# Reading side-chain swaps in a minibinder for UPF0201 protein HXX80_00190

The target is UPF0201 protein HXX80_00190 from a Nitrososphaerales archaeon, possibly a single domain of it. Its binding site is made of both helices and loops.

Target sequence: MKVKPLNLPLTILIEAVVNPSEDSDKVKIAIQNLVEPVKPDFSQEDRMLKASTKEEKSLYHIYEQLRAKQTLAVARRILLEHTTGDGTWLIFNKQAAFVGVVNICEDERESPLGPIMLTIKSPYIGKFIDWLAPS

Starting binder, 75 residues: MIYKNEFYILKVEYDEKEKFSKPKKLTIYVKDKETGEESTWPIEVKVKDEEELKKKIKDLASGFGEYLEEIEENQ

Co-folded model of the target and the binder:
């Protein structure tokens, strides 16, 4: 499967809550499954697991899954709705991500132990949205 | 299939008649035992047979917490 390179400056921030019942290593796996093969920089503050990367390849799996599942129109609407300044964001079902499935959420309640939040920042955010979720 | 632990009850349903040639659709029901809060959400998994499907469901359940026990549901 082939991804057309974007070649734009990006900052990608990923966050997920680690609930008391959850294993933080499994929440890390959920995040890693979304951004594979990139190994992001992990840190944890209280119950919030955070990860970051500037590598566009961290988005290639999501790019492919949006096309395979034919969810581009939904993703584009969400990305546009969430655009503020140079940034936008998506949320994903955390439990689905743990088993390798990309399930985009419109509402945090669609992920029963909280979602994975992925924030994208770029001076060219409009071009990013056109690249990830074209009309 | 039903799984539960101290915190959650998880129920997984799927059409057993559907073949594995296309992604298998599962319906996941979750109940928080402390708050009573319930949620339902779909997931599609690509698996080659029943054995792989059951392993995937077990993996999914383990993401909600350790020591989830599988309980057989009565008809």
């Amino acid at each position: 499967m082939k991804v057309k390179p974007l070649n734009l400056p990006l900052t990608i921030l990923i966050e997920a809550v680690v609930n008391p019942s959850e294993d933080s290593d499994k929440v890390k796996i959920a995040i890693q499954n979304l951004v594979e093969p990139v190994k992001p920089d992990f840190s944890q503050e209280d119950r919030m697991l955070k990860a970051s990367t500037k590598e566009e390849k961290s988005l290639y799996h999501i790019y492919e899954q949006l096309r395979a599942k034919q969810t581009l129109a939904v993703a584009r609407r969400i990305l546009l709705e969430h655009t503020t300044g140079d940034g936008t964001w998506l949320i994903f079902n955390k439990q689905a991500a743990f088993v390798g499935v990309v399930n985009i959420c419109e509402d945090e309640r669609e992920s029963p132990l909280g979602p994975i939040m992925l924030t994208i920042k770029s001076p060219y955010i409009g071009k990013f949205i056109d690249w990830l979720a074209p009309s | 299939m039903i799984y539960k632990n101290e915190f959650y009850i998880l129920k997984v349903e799927y059409d057993e008649k559907e073949k594995f040639s296309k992604p298998k659709k599962l319906t996941i029901y979750v109940k928080d035992k402390e708050t009573g809060e319930e949620s339902t959400w779909p997931i599609e998994v690509k698996v080659k047979d029943e054995e792989e499907l059951k392993k995937k469901i077990k993996d999914l359940a383990s993401g909600f917490g350790e020591y989830l026990e599988e309980i057989e549901e009565n008809q």

The site's helices supply Lys26, Gln95, Ala96, Phe98, Val99, Arg109 and Glu110, and its loops supply Pro20, Ser21, Glu22, Asn93, Val101, Asn103, Pro112 and Leu113. Every structure and change in binding here is computed, not measured. Each trial swaps binder residues in the running best, initially the starting design, and is compared with it.

## Trial 1: Phe7Trp and Ile43Val

Would this variant lose grip on the target?

Result: Yes, its predicted grip loosens greatly, and both swaps are dropped. Loop residue 7 still rests against target Ser21. On strand 4, the shorter valine keeps target Val101 but loses Ala96, while binder Leu60 loses target Gln95. Thinner packing may contribute, though neither swap is tested alone.

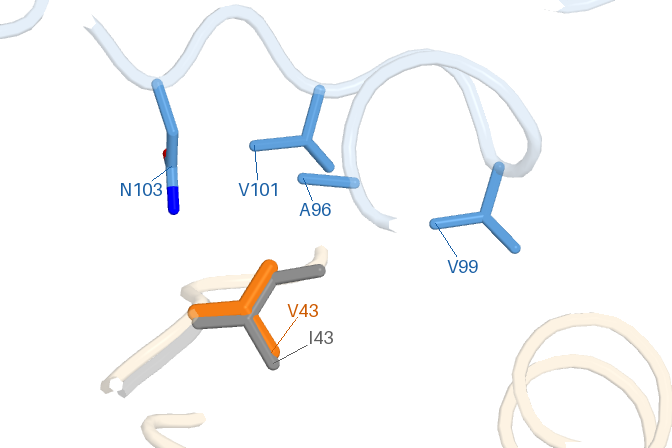
Ile43Val near target Ala96, Val99, Val101 and Asn103, with the old side chain gray, the new one orange and target residues blue. Only one of the repeated predictions is pictured each time, with dashes for its possible hydrogen bonds; the text goes by what most predictions agree on, which may be fewer bonds.

## Trial 2: Val30Ile and Asp59Lys

Is this variant a gain or a loss for binding?

Result: Seemingly neither in the prediction, so the running best stands. Isoleucine on strand 3 meets target Pro112 as valine does. Helix residue 59 goes from grazing target Phe98 and Val99 to lying against them, but binder Phe64 loses its backbone hydrogen bond to target Ser21. These changes may cancel.

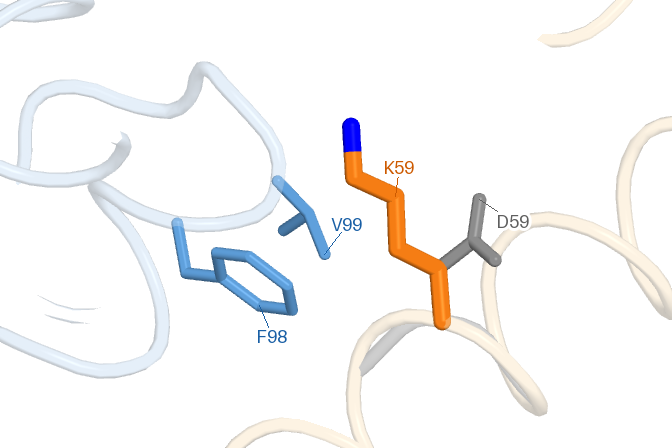
Asp59Lys beside target Phe98 and Val99.

## Trial 3: Phe7Tyr

After this swap, does binding go down?

Result: No, predicted binding stays about level, and the swap is not kept. Either ring sits against target Ser21, so the added hydroxyl appears tolerated. Binder Ser62 loses a side-chain hydrogen bond to target Lys26 at little apparent cost.

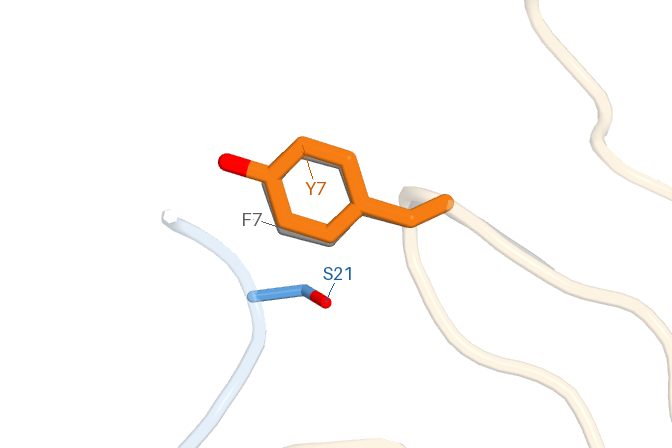
Phe7Tyr beside target Ser21.

## Trial 4: Phe64Leu and Glu66Gln

Consider this pair. Does it raise, lower or preserve binding?

Result: It lowers predicted binding greatly and is discarded. In the running best, helix residue Phe64 spans target Gln95, Pro112 and Leu113, and loop residue Glu66 lies near the similarly charged target Asp23. The variant cannot be placed reliably. Losing the broad ring may outweigh any relief from removing the charge.

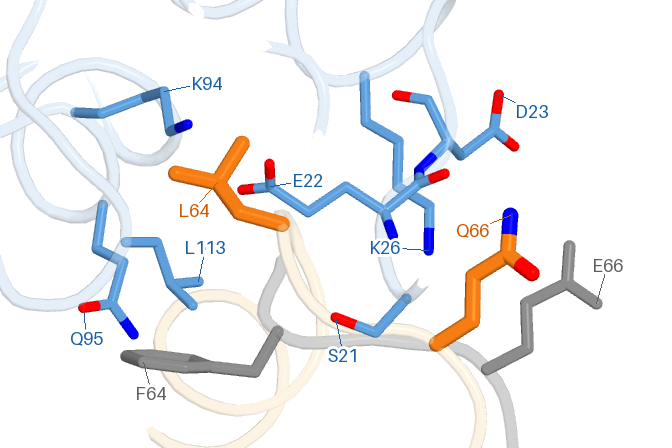
Phe64Leu and Glu66Gln with target residues including Ser21, Asp23, Gln95 and Leu113.

## Trial 5: Phe7Tyr, Glu16Lys and Glu66Asp

Would these swaps loosen the binder's grip?

Result: No, its predicted grip tightens, and all three enter the running best. Tyr7 keeps target Ser21, loop residue 16 has no lasting target contact, and binder Ser62 again loses its side-chain bond to target Lys26. The shorter Asp66 leaves target Asp23 and brushes Ser21. Reduced repulsion could help, but the credit cannot be assigned.

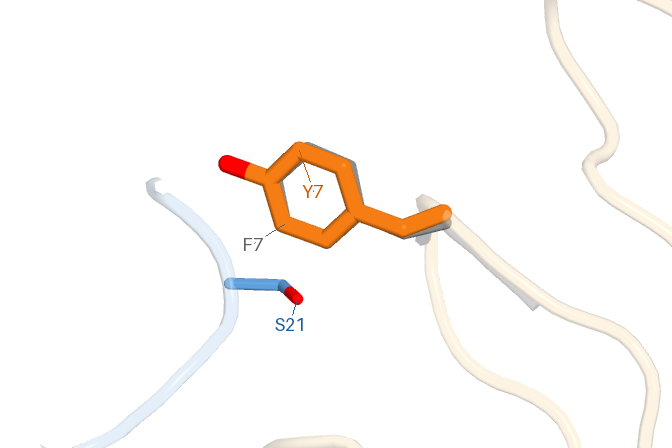
Phe7Tyr next to target Ser21.

## Trial 6: Ile43Glu and Lys56Val

Do you expect a gain or a loss from this pair?

Result: A large predicted loss, so neither swap stays. Ile43 ordinarily covers target Ala96 and Val101, and helix residue Lys56 lies against target Val99. The variant has no dependable bound arrangement. A carboxylate probably suits that nonpolar patch poorly, and valine may lack lysine's reach.

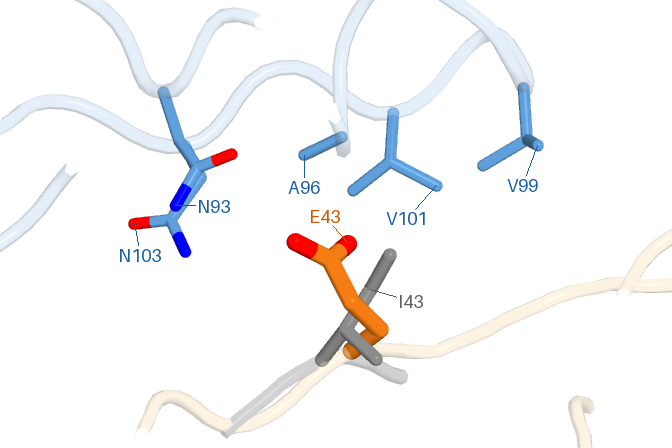
Ile43Glu among target Asn93, Ala96, Val99, Val101 and Asn103.

## Trial 7: Glu44Asp and Lys56Gln

With these swaps, does binding fall?

Result: Yes, predicted binding falls, and the running best is unchanged. Strand residue 44 only skims target Val101 in either form. Gln56 hardly reaches target Val99, suggesting that lysine's long carbon chain provides useful packing, although the two effects are not separated.

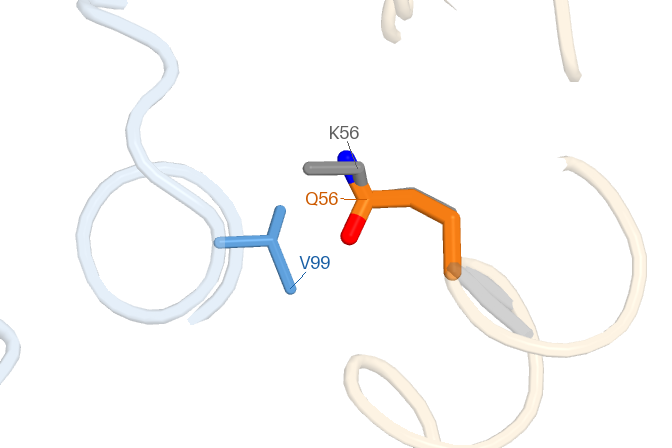
Lys56Gln beside target Val99.

## Trial 8: Glu44Lys and Leu60Phe

Consider these swaps. Is binding raised, lowered or preserved?

Result: It is sharply lowered in the model, and the pair is dropped. Residue 44 still just grazes target Val101. Helix residue 60 keeps target Gln95 and Val99, but binder Ile43 loses target Ala96 and binder Phe64 loses target Pro112. The bulkier ring may push its neighbors away from the surface.

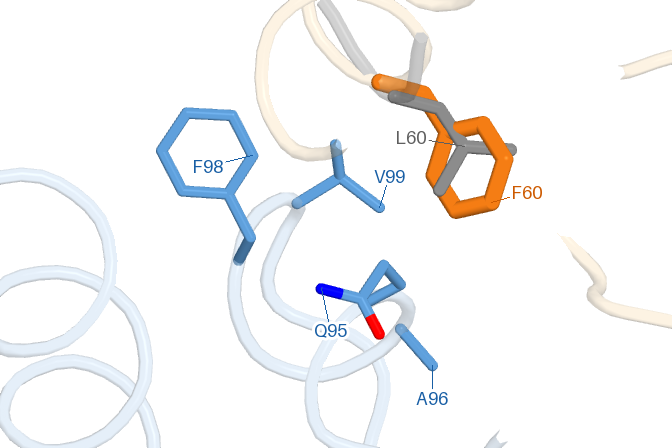
Leu60Phe against target Gln95, Ala96, Phe98 and Val99.

## Trial 9: Lys56Tyr, Phe64Lys and Gly65Ile

Would this variant hold the target less firmly?

Result: Yes, far less firmly by prediction, and it is set aside. The swaps replace Lys56 on target Val99, the Phe64 ring on target Gln95, Pro112 and Leu113, and a flexible loop glycine brushing target Ser21. No trustworthy pose emerges. Charge in place of the ring is one plausible cause among several.

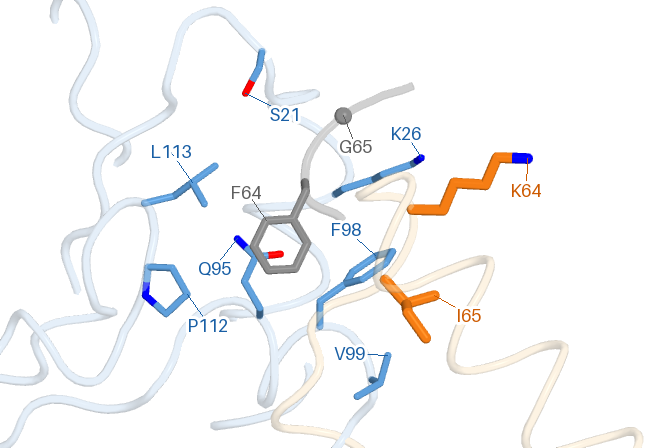
Phe64Lys and Gly65Ile, laid onto the earlier design's pose, near target Ser21, Gln95, Pro112 and Leu113.

## Trial 10: Trp41Phe

Is this swap a gain or a loss?

Result: Seemingly a gain in predicted binding, and it joins the running best. The smaller ring on strand 4 keeps target Asn93 and Pro112 but releases Gln95. Binder Asp66 gains a salt bridge to target Lys26 while nearing the negative Asp23, and binder Phe64 leaves target Pro112. Less bulk may let the binder settle more favorably.

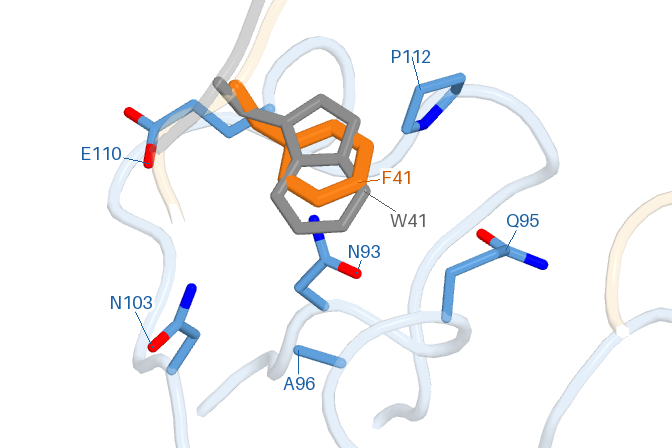
Trp41Phe with target residues including Asn93, Gln95 and Pro112.

## Trial 11: Lys33Leu, Pro42Ser and Lys58Arg

After these swaps, does binding go down?

Result: No, modelled binding stays about level, and none is kept. Loop residue 33 and helix residue 58 make no steady target contact before or after. Strand residue 42 hydrogen-bonds to target Asn103 through its backbone, which serine supplies as proline does.

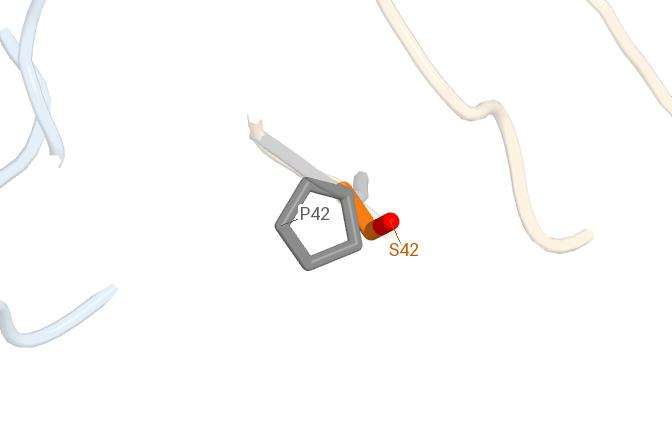
Pro42Ser, with no target residue close enough to draw.

## Trial 12: Phe41Met, Ile43Val and Asp59Glu

Consider this trio. Does it raise, lower or preserve binding?

Result: It lowers predicted binding greatly and is discarded. Met41 adds target Gln95 and Ala96 to its contacts, and Glu59 settles against target Val99. Yet Val43 loses target Ala96 and binder Leu60 loses target Gln95, just as in trial 1. The repetition casts suspicion on Ile43Val without isolating it.

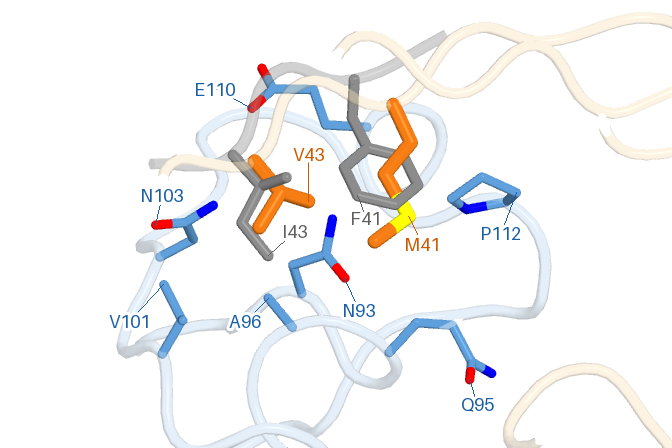
Phe41Met and Ile43Val with target residues including Asn93, Ala96, Val101 and Pro112.

## Trial 13: Phe64Ile and Asp66Pro

Would this pair weaken the grip?

Result: Yes, the predicted grip weakens, so the running best stands. Ile64 retains target Gln95, Leu113 and the backbone bond to Ser21, and binder Tyr7 gains target Pro20. Pro66 only brushes target Ser21, escaping Asp23 but giving up the Lys26 salt bridge. Losing that bridge or the ring could explain the decline.

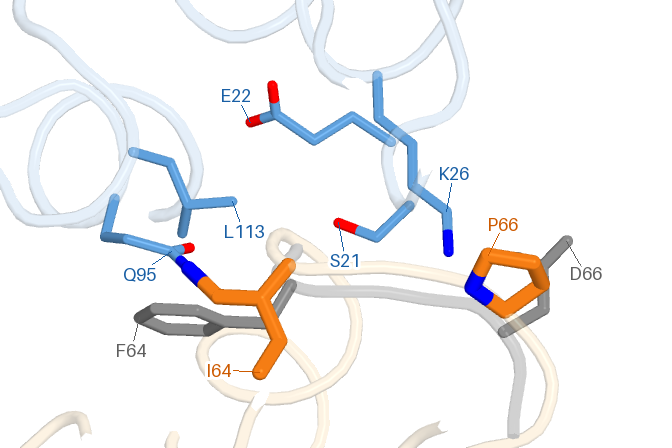
Phe64Ile and Asp66Pro near target Ser21, Glu22, Lys26, Gln95 and Leu113.

## Trial 14: Lys58Arg

Would you call this swap a gain or a loss?

Result: Seemingly a wash in the prediction, and it is not carried forward. Both side chains are long and positive, and neither steadily touches the target.

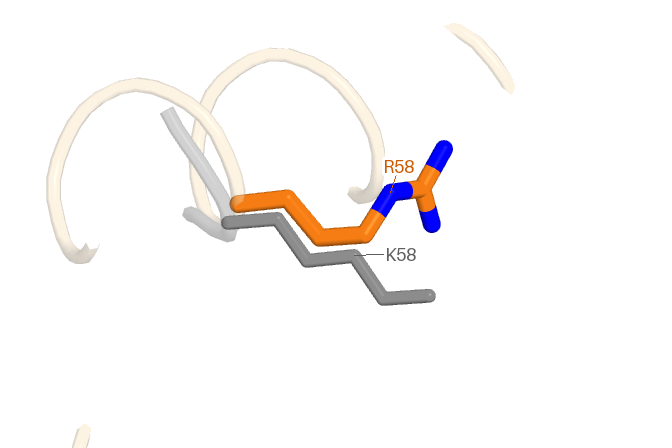
Lys58Arg, with no target residue near enough to show.

## Trial 15: Tyr7Phe and Lys56Arg

Does binding drop after these swaps?

Result: Yes, predicted binding drops steeply, and neither is kept. Residue 7 stays against target Ser21. Residue 56 trades its packing on target Val99 for a hydrogen bond to that residue's backbone. Since the two rings perform alike in trial 3, arginine is the likelier cause, though that comparison uses an earlier design.

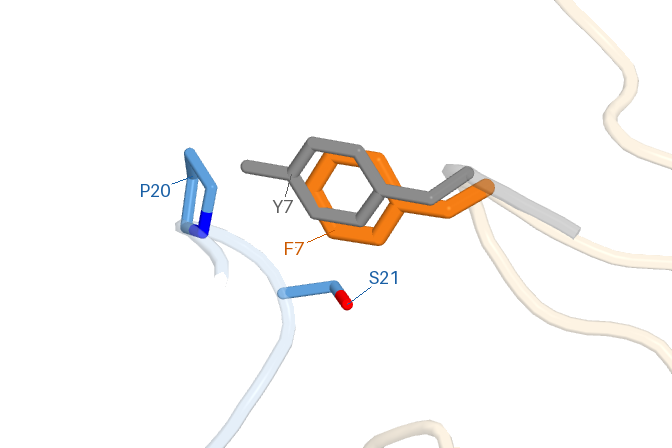
Tyr7Phe beside target Pro20 and Ser21.

## Trial 16: Val30Ala

Consider this swap. Is binding raised, lowered or preserved?

Result: Predicted binding is lowered, so valine stays. Alanine still touches target Pro112, and binder Phe64 regains that contact. The contacts alone do not explain the loss, but alanine offers less nonpolar surface and generally supports a strand less well than valine or isoleucine.

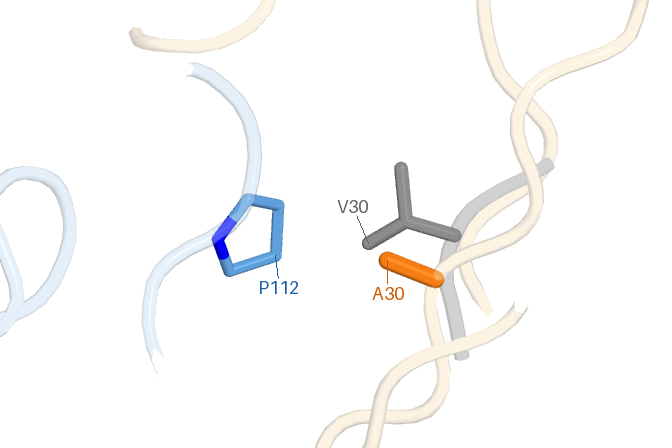
Val30Ala beside target Pro112.

## Trial 17: Thr27Ile and Leu68Phe

Would this variant lose grip on the target?

Result: No, its predicted grip tightens, and it becomes the running best. Neither residue 27 on strand 3 nor residue 68 in a loop steadily touches the target, before or after. Binder Phe64 recovers target Pro112, and binder Asp66 moves clear of target Asp23. The more hydrophobic pair may act indirectly by adjusting the binder's own packing.

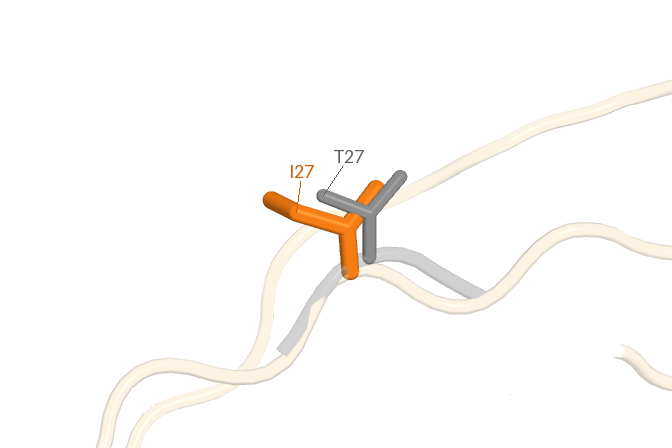
Thr27Ile, with no target residue within drawing range.

## What the target wants

The best design overall carries Phe7Tyr, Glu16Lys, Thr27Ile, Trp41Phe, Glu66Asp and Leu68Phe. It is predicted to bind far better than the start, with a confidently modelled interface.

Final sequence: MIYKNEYYILKVEYDKKEKFSKPKKLIIYVKDKETGEESTFPIEVKVKDEEELKKKIKDLASGFGDYFEEIEENQ

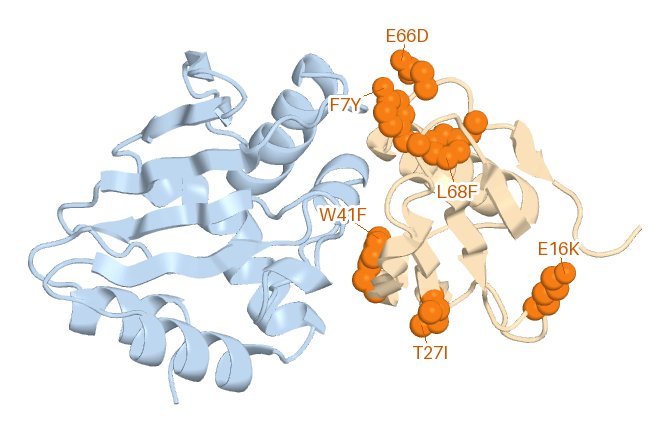
The final complex, with the target pale blue, the binder pale orange and side chains that differ from the start as orange spheres.

The predictions favor closely fitted, largely nonpolar packing. They support binder Ile43 on target Ala96 and Val101, Leu60 on target Gln95 and Val99, Lys56 reaching target Val99, and Phe64 across target Gln95, Pro112 and Leu113. Every variant altering these positions fares worse, though always with other swaps present. Single swaps favor phenylalanine over tryptophan at 41 and valine over alanine at 30, both facing target Pro112.

At the edges, the predictions accept tyrosine or phenylalanine at 7, with binder Tyr8 on target Ser21 and Leu113 and binder Ser39 on target Pro112. Binder residues 42, 62 and 64 make backbone hydrogen bonds to target Asn103, Lys26 and Ser21, respectively. The favored design has a short acid at 66, paired with target Lys26 and clear of Asp23.

The predictions argue against shortening or charging residue 43, enlarging 60, replacing Lys56 and removing the ring at 64. Extra contacts alone do not ensure better predicted binding, while swaps away from the interface can still matter.